# A nanobody against a RimJ/RimL family N-acetyltransferase

Target, a RimJ/RimL family protein N-acetyltransferase from Actinocorallia herbida: MEIRAFEAGDVPGLLRWIDGFEALVLWTGPNRFRWPLDRAQLARYAAEAGTDLLIWSFVDHGAVVGHASLAVDRAAGTARLGRVLVAPEARGRGLGEAVVRAAQRAAFADPGTRRLTLGVYARNTGAVRLYERLGFVREEGAGTQVLVNGVPWSSFEMAVTADAWRSAGPDEHAADRSGIEKRR

Starting nanobody (the binder): QVQLQESGGGLVQAGGSLRLSCAASGSISSSYAMGWYRQAPGKEREFVAGIFSSGSTKYADSVKGRFTISRDNAKNTVYLQMNSLKPEDTAVYYCAVGILVYHRRTGKWELANPYWGQGTQVTVSS

Computed backbone of the complex, before any changes:
């Protein structure tokens, strides 16, 4: 699996993956985009990429299969993984784990990044279990409820430290490097 | 784009009533809530009330029992019936459309990433 910068050519695919209001809220939460999502909004988002916001496309066998963003706060030594999404046709094949492992490697490749955080909706039990398996620990006291057609979606924060990530067995790092090398 | 037009503000004596209206132009997803904020001089905007297309409502504690939000889905219009008005209700009232969010730490509601109206002045004299 290869990580590259999100490009203008990726916008149509991402727009198709986010096919409803619930998908939009699940992908990015309530604060960044408006429904209906459109090309102009995603173009403005793509243009925000820079040293403090990395926006990624994940490529497997020549196809874009995933998306994520990384907001970097170098003064705090933290990064925030966000907008993690796997293409619908790629779901159920372990690619979600591969995307998050690749994102962890990319985030912690910067030695100034000591802590990686994310938010997750409690109802997304598959993502919660995946993040726990990859060393993320739930943080207490944080969270919101977002009302989606009157239905409350509760969220909470998770984090992993660089030390905890590096203390994972060599098999995780070796397998991840071997399975994530570029394939074209 | 969504544009919001408020009406119904004005001057009223304490204990009186006013009804605010806000008409939306353009398409609003049924997943969005419509609502009201207010801003008194020198203070930050604060959430007043919100309503979904389903009719489900949320209120700030300071107005609960006195204010009633309602919605006409066919007209894309939200109303705020304000009863038992007090001088501390004096503010510019803003219509807003957004996603209802509850913050557990503060116990407060908000409309996230909202479209805003222009605002209408409500003045409650003693």
């Amino acid at each position: 699996m290869e990580i590259r910068a999100f490009e203008a050519g990726d916008v149509p695919g991402l727009l198709r993956w986010i096919d409803g209001f619930e998908a939009l809220v699940l992908w990015t939460g309530p604060n960044r985009f408006r429904w209906p999502l459109d090309r102009a909004q995603l173009a403005r988002y793509a243009a925000e990429a820079g040293t403090d916001l990395l926006i990624w496309s994940f490529v497997d066998h020549g196809a874009v299969v995933g998306h994520a963003s990384l907001a970097v706060d170098r003064a705090a030594g933290t990064a925030r993984l966000g907008r993690v999404l796997v293409a619908p046709e790629a779901r159920g094949r372990g690619l979600g784990e591969a995307v998050v492992r690749a994102a962890q490697r990319a985030a912690f490749a910067d030695p100034g990044t000591r802590r990686l955080t994310l938010g997750v909706y409690a109802r997304n039990t598959g993502a919660v279990r995946l993040y726990e398996r990859l060393g993320f620990v739930r943080e207490e006291g944080a969270g919101t409820q977002v009302l989606v057609n009157g239905v409350p979606w509760s969220s909470f924060e998770m984090a992993v430290t660089a030390d905890a990530w590096r203390s994972a067995g060599p098999d995780e790092h070796a397998a991840d490097r071997s399975g994530i090398e570029k394939r074209r | 784009q969504v544009q919001l037009q408020e009406s119904g503000g004005g001057l009223v004596q304490a204990g009186g009533s006013l009804r605010l209206s806000c008409a939306a132009s353009g398409s609003i997803s049924s997943s969005y809530a419509m609502g009201w904020y207010r801003q008194a001089p020198g203070k930050e905007r604060e959430f007043v009330a919100g309503i979904f297309s389903s009719g489900s409502t949320k209120y700030a504690d300071s107005v609960k029992g006195r204010f009633t939000i309602s919605r006409d889905n066919a007209k894309n219009t939200v109303y705020l019936q304000m009863n038992s008005l007090k001088p501390e209700d004096t503010a510019v009232y803003y219509c807003a459309v957004g996603i209802l969010v509850y913050h557990r730490r503060t116990g407060k509601w908000e409309l996230a990433n909202p479209y805003w109206g222009q605002g209408t002045q409500v003045t409650v004299s003693s």

The site comprised the target's helical Phe21, a loop from Pro30 to Trp35, and a stretch from Glu140 to Asn149 containing a strand at Thr144 to Val148. The binder's CDR3 paired with that strand through backbone hydrogen bonds and also reached target Pro30 and Arg34. CDR1 met target Phe21, Trp35 and Asn149, while CDR2 touched target Leu147.

However credible they seem, all structures and binding effects here were computed, and none was measured. Numbering runs sequentially along each chain, without an antibody scheme. Every edit was made in the binder, and each mutant was built on and compared with the incumbent, the best design up to that point.

## CDR1 and CDR3 across the site

The first mutant combined Tyr32Asp, Arg104Lys and Ala112Leu, and was expected to reduce affinity severely. No reliable binding pose emerged. Binder Tyr32 had rested on target Phe21 and Trp35, Arg104 had hydrogen-bonded to target Ser154, and Ala112 had lain against target Pro30. Replacing an aromatic ring with a carboxylate in nonpolar surroundings was a plausible cause, but the edits were not separated.

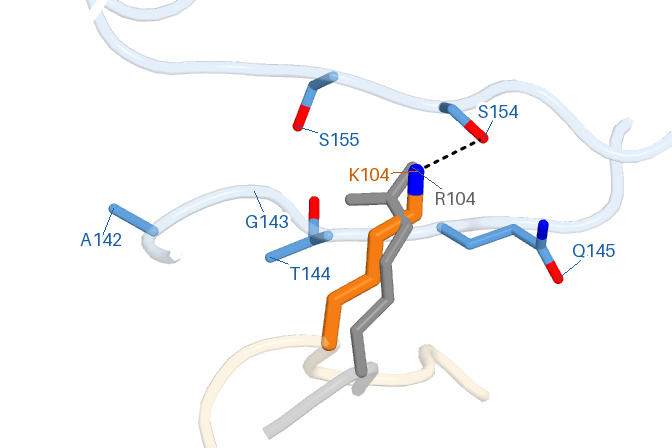
Arg104Lys near target Ala142 to Gln145, Ser154 and Ser155, with the old side chain gray, the new one orange and target residues blue. Here and below, any dashes link polar atoms that lie close in one sampled model; a bond that most other predictions lack is treated as absent in the text.

Ser31Arg, Ile99Val and Arg104Ser together were predicted to be very damaging, leaving the nanobody's placement uncertain. Binder Ser31 had touched target Phe21 and hydrogen-bonded to target Asn149, and Ile99 had bridged target Phe21 and Pro30. Extra bulk at 31 or thinner packing at 99 could have contributed; serine at 104 was also too short to mimic arginine.

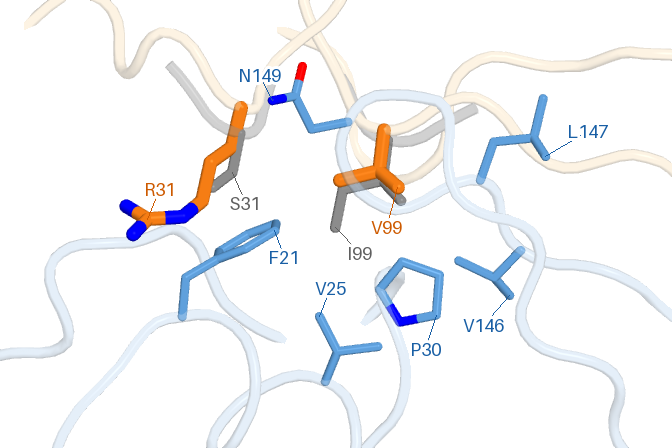
Ile99Val and Ser31Arg among target Phe21, Pro30, Leu147 and Asn149.

With Val101Arg alone, the modelled interface deteriorated sharply, and no dependable complex was obtained. The valine had nestled against target Pro30 and Val146. A long, charged side chain probably could not fit between these nonpolar surfaces.

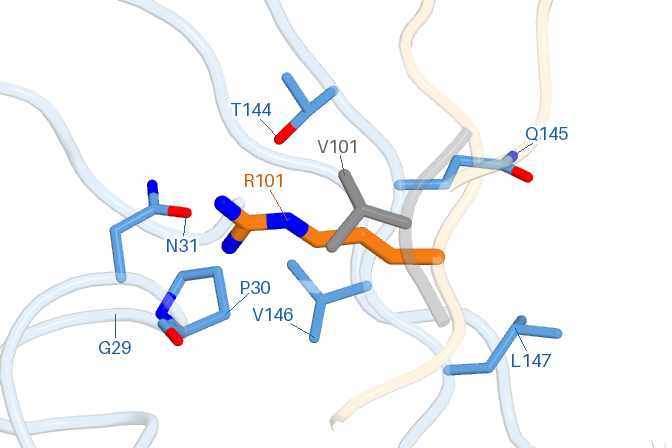
Val101Arg, laid onto the earlier design's pose, near target Pro30 and Thr144 to Leu147.

Tyr102Ser was expected to reduce affinity greatly, and its pose was likewise unresolved. The tyrosine's only steady contact had been a main-chain hydrogen bond with target Gln145. Serine could in principle make that bond too, so the contacts did not explain the loss.

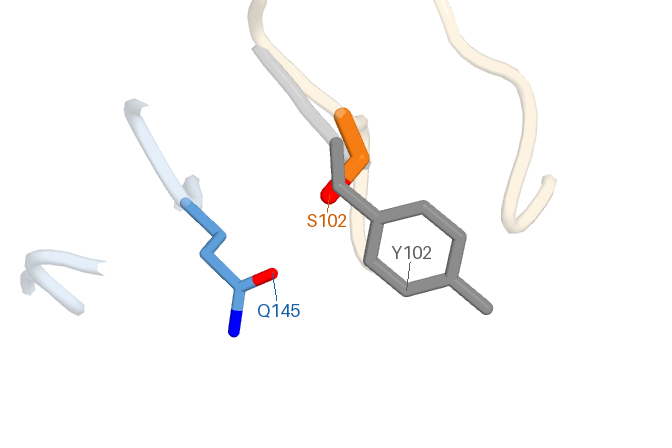
Tyr102Ser beside target Gln145.

A mutant carrying Ser30Arg, Arg104Lys and Pro114Asn was predicted to be highly damaging, with no trustworthy docking arrangement. Binder Ser30 had made no lasting contact, whereas Arg104 had bonded to target Ser154 and the Pro114 backbone to target Arg34. Removing proline may have loosened CDR3, although no edit could be singled out. The starting design remained the incumbent.

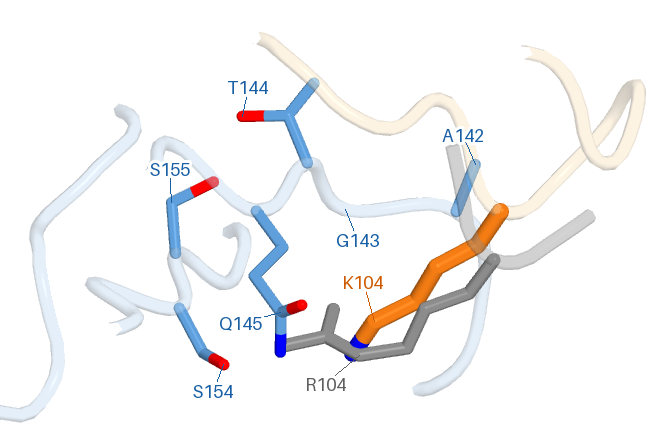
Arg104Lys near target Gly143, Gln145 and Ser154.

## Target Asn149 and the adjoining strand

Ser31Asn was expected to enhance affinity greatly, and this mutant became the incumbent. Like the serine, the asparagine lay against target Phe21 and hydrogen-bonded to target Asn149, while binder Tyr32 lost its contact with Phe21. These contacts did not account for so large a gain. The longer amide, able both to donate and to accept hydrogen bonds, may have met its partner with better geometry.

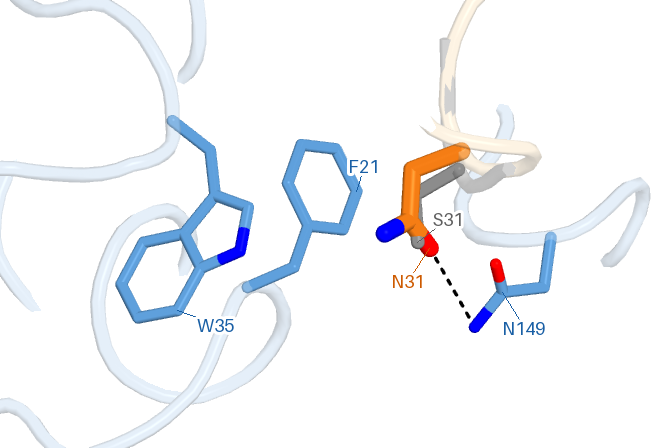
Ser31Asn with target Phe21, Trp35 and Asn149.

Tyr102Phe, Arg104Ser and Tyr115Arg were predicted to be tolerated as a set, and were not carried forward. Binder Phe102 preserved the main-chain bond to target Gln145. Ser104 gave up the arginine's bonds to target Ser154 and Ser155 but stayed bonded to target Gly143. Arg115 replaced packing on target Arg34 with a close approach of like charges. Opposing effects may have cancelled.

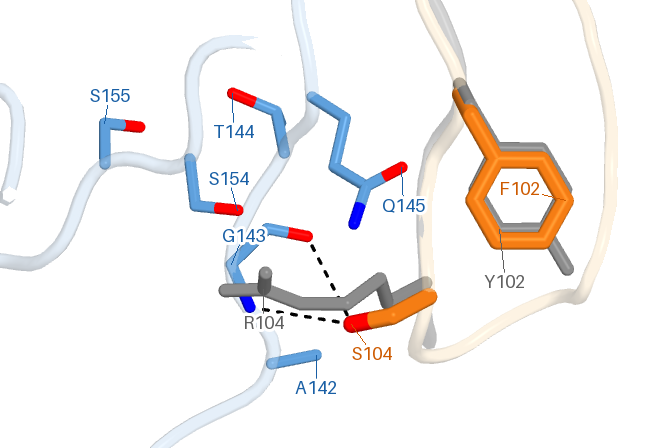
Arg104Ser and Tyr102Phe along target Ala142 to Gln145, with Ser154 and Ser155.

The modelled interface improved with Lys58Tyr, which gave a new incumbent. Both side chains only grazed target Leu147, though an aromatic ring would be expected to suit a leucine better than a charged amine does. The benefit may also have been indirect: binder Asn31 gained a bond to the backbone of target Asn149, and Tyr32 returned to target Phe21, although Arg104 let go of target Ser154.

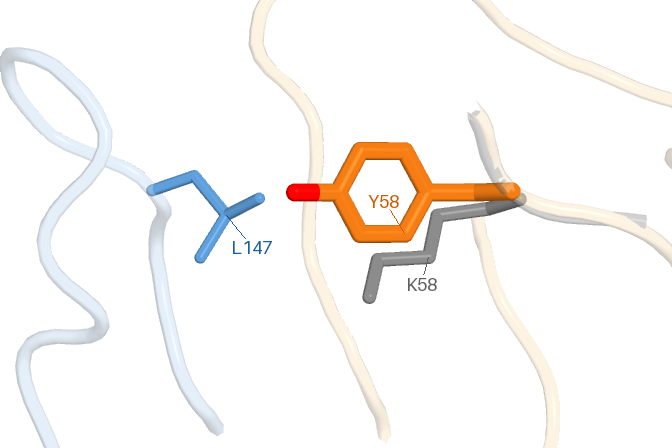
Lys58Tyr beside target Leu147.

Ser29Asn, Tyr102Arg and Arg104Thr were jointly predicted to be advantageous, and all were carried forward. Binder position 29 still only brushed target Trp35. Arg102 kept the main-chain bond to target Gln145 but lost the tyrosine's packing there. Thr104 retained its backbone pairing with target Gly143, added a side-chain bond to that backbone, and extended its packing to target Thr144 and Gln145.

Elsewhere, binder Asn31 engaged target Asn149 more fully and Asn113 gained a bond to target Arg34, while His103 left target Thr144. Threonine's branched shape suits an extended chain, but its share of the gain was not isolated.

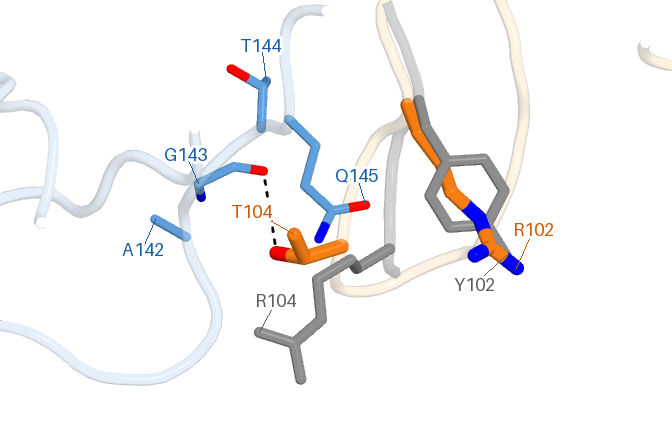
Arg104Thr and Tyr102Arg along target Ala142 to Gln145.

Thr57Ala, Thr104Leu and Trp109Phe left the modelled interface about as good as before, so the incumbent stood. Binder positions 57 and 109 had no steady target contact in either design. Leu104 lost the hydroxyl's bond but kept the backbone pairing and the packing on target Gly143 to Gln145, suggesting that the hydroxyl was dispensable.

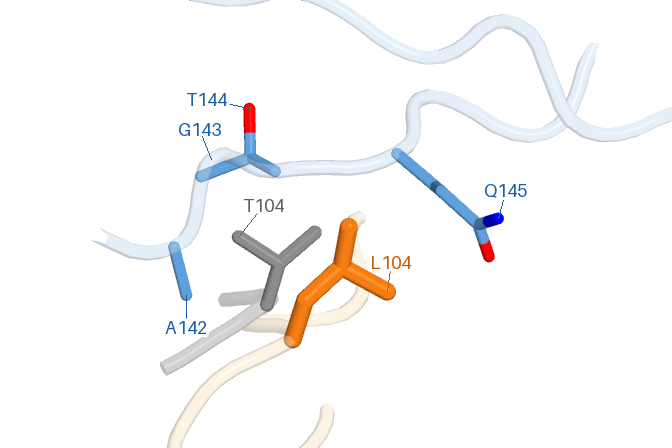
Thr104Leu against target Ala142 to Gln145.

Arg102Asn was predicted to be tolerated, without displacing the incumbent. The main-chain bond to target Gln145 persisted. Aromatic, charged and amide side chains had now all supported it, which left the earlier result with serine, in a different background, unexplained.

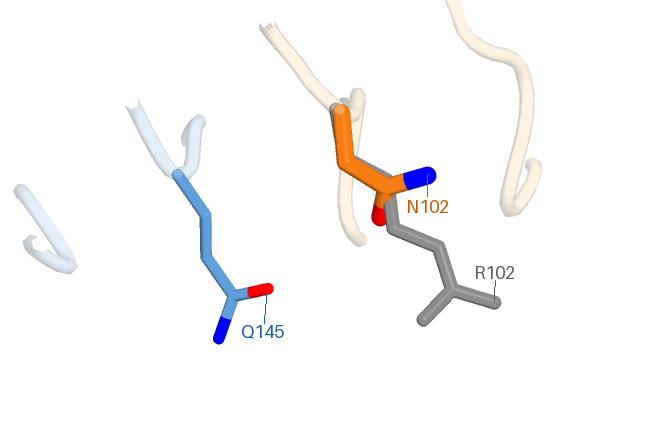
Arg102Asn beside target Gln145.

## The Phe21 surface and the flanking loops

Asn31Arg was expected to reduce affinity. The arginine still touched target Phe21, but the packing and hydrogen bonds with target Asn149 disappeared, and binder Tyr32 again lost contact with Phe21. Arginine was probably too long to bring its donors to the same partner.

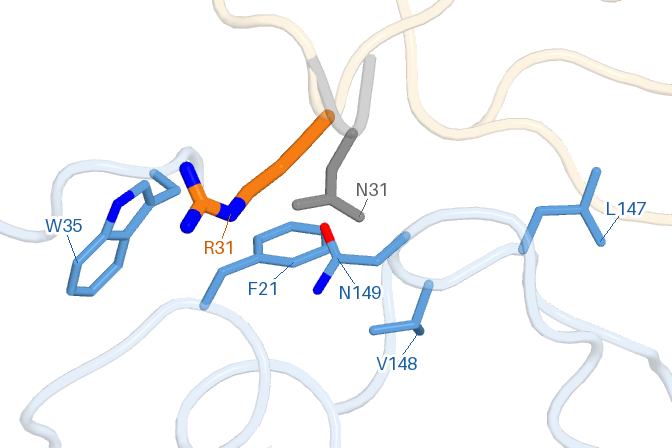
Asn31Arg among target Phe21, Trp35 and Leu147 to Asn149.

The modelled interface also deteriorated with Asn31Met. Methionine retained the packing on both target Phe21 and Asn149 but formed none of the amide's hydrogen bonds. Filling the space was apparently insufficient without the polar interactions.

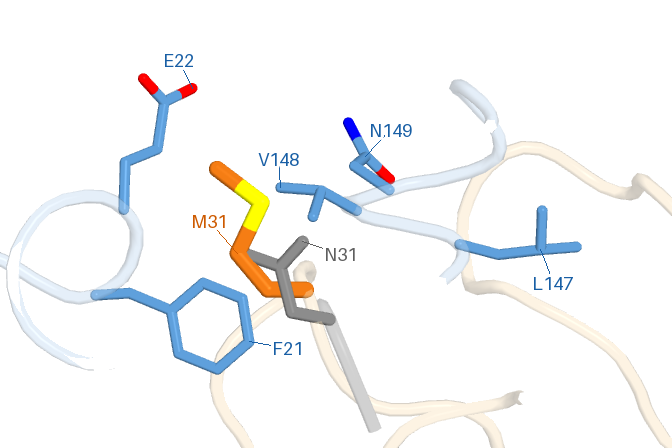
Asn31Met near target Phe21, Glu22 and Leu147 to Asn149.

Combining Tyr32Arg, Ile99Phe and Arg105Lys was predicted to be severely damaging, and no binding mode could be assigned with confidence. Binder Tyr32 had packed against target Phe21 and bonded to the backbone of target Trp35; Ile99 had touched target Phe21 and Pro30, and Arg105 had bonded to target Gly141. Charge at 32 or crowding at 99 may have disrupted the nonpolar cluster, but neither was tested alone.

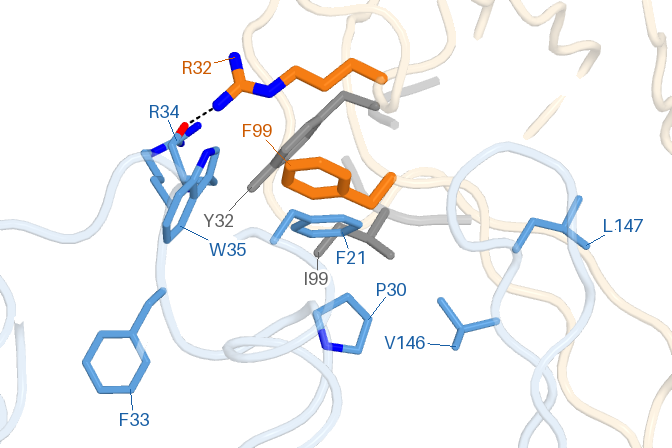
Ile99Phe and Tyr32Arg among target Phe21, Pro30 and Phe33 to Trp35.

Asn29Arg, Tyr58Asp and Tyr115Asp together were expected to reduce affinity markedly. Binder Arg29 settled onto target Trp35, and Asp115 exchanged packing on target Arg34 for a salt bridge. However, Asp58 lost the contact that the incumbent's tyrosine made with target Leu147. Tyr32 also parted from target Phe21, and Thr104 from target Thr144 and Gln145. The new salt bridge evidently did not compensate, perhaps because exposed ion pairs compete with water.

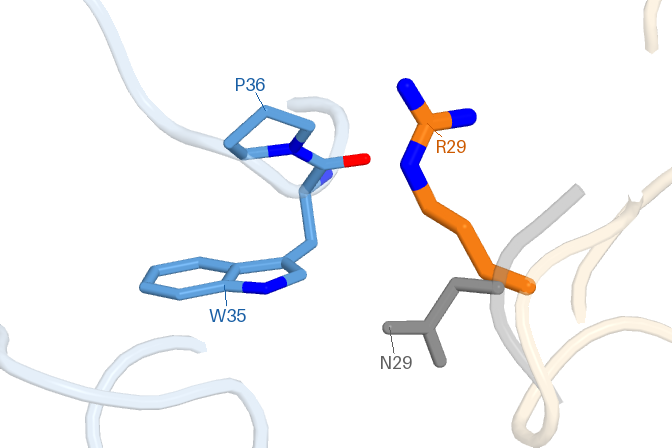
Asn29Arg beside target Trp35 and Pro36.

With Arg105Ile, predicted affinity was essentially unchanged, and the edit was not retained. The arginine's packing and hydrogen bond at target Gly141 gave way to isoleucine packing on target Ala142. This edge of the site seemed to accept either kind of contact.

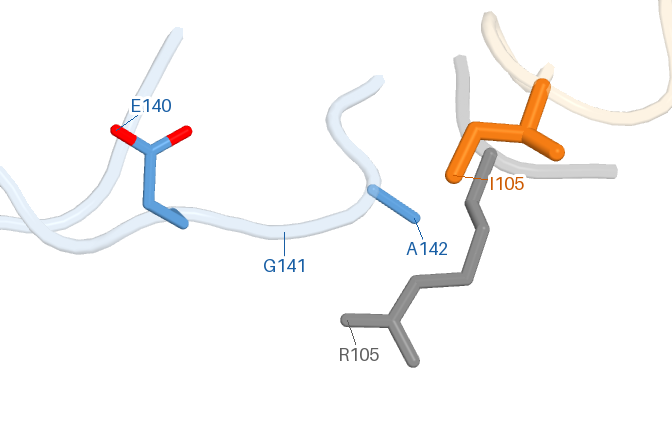
Arg105Ile near target Glu140, Gly141 and Ala142.

Asn31Asp was predicted to be damaging. Aspartate kept the contact with target Phe21 and a bond to the backbone of target Asn149, but lost the packing on Asn149 and the bond to its side chain. Since the two residues are nearly the same shape, the missing amide donor or the added charge was the likely cause.

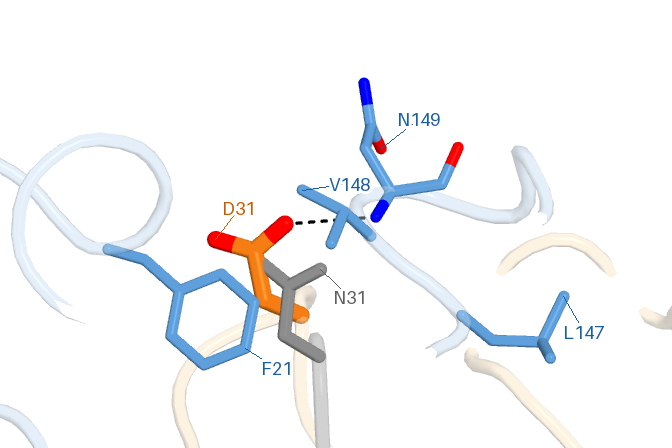
Asn31Asp among target Phe21 and Leu147 to Asn149.

## What the target asked of a binder

The best design carried Ser29Asn, Ser31Asn, Lys58Tyr, Tyr102Arg and Arg104Thr. Its interface was modelled with confidence, and its predicted affinity far exceeded that of the starting nanobody.

Final sequence: QVQLQESGGGLVQAGGSLRLSCAASGSINSNYAMGWYRQAPGKEREFVAGIFSSGSTYYADSVKGRFTISRDNAKNTVYLQMNSLKPEDTAVYYCAVGILVRHTRTGKWELANPYWGQGTQVTVSS

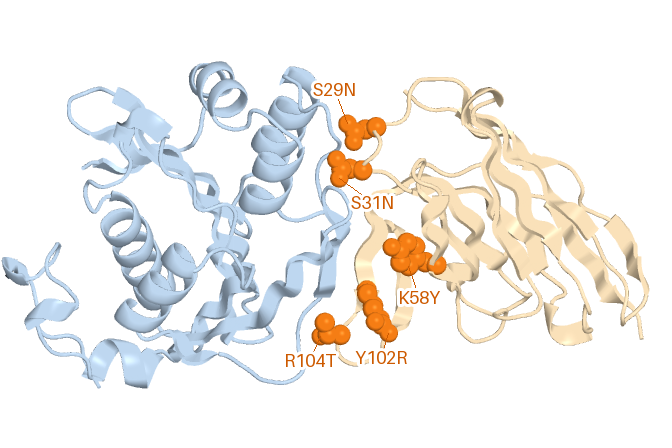
The final complex, with the target pale blue, the binder pale orange and side chains that differ from the start as orange spheres.

The predictions favored a compact, neutral amide at binder position 31, against target Phe21 and Asn149; asparagine outperformed serine, arginine, methionine and aspartate. They preferred tyrosine to lysine at 58, beside target Leu147, and valine to arginine at 101, against target Pro30. Tyr32 and Ile99 appeared worth preserving around target Phe21, although they were only ever changed alongside other residues.

Binder positions 100, 102 and 104 paired with target Leu147, Gln145 and Gly143 through their backbones, while Asn113, Pro114 and Tyr115 held the loop around target Arg34. Side-chain choice was fairly free at 102, 104 and 105, with threonine or leucine at 104 packing along the strand. The predictions argued against serine at 102, against charge in the nonpolar patch around target Phe21 and Pro30, and against giving up established packing in exchange for a salt bridge.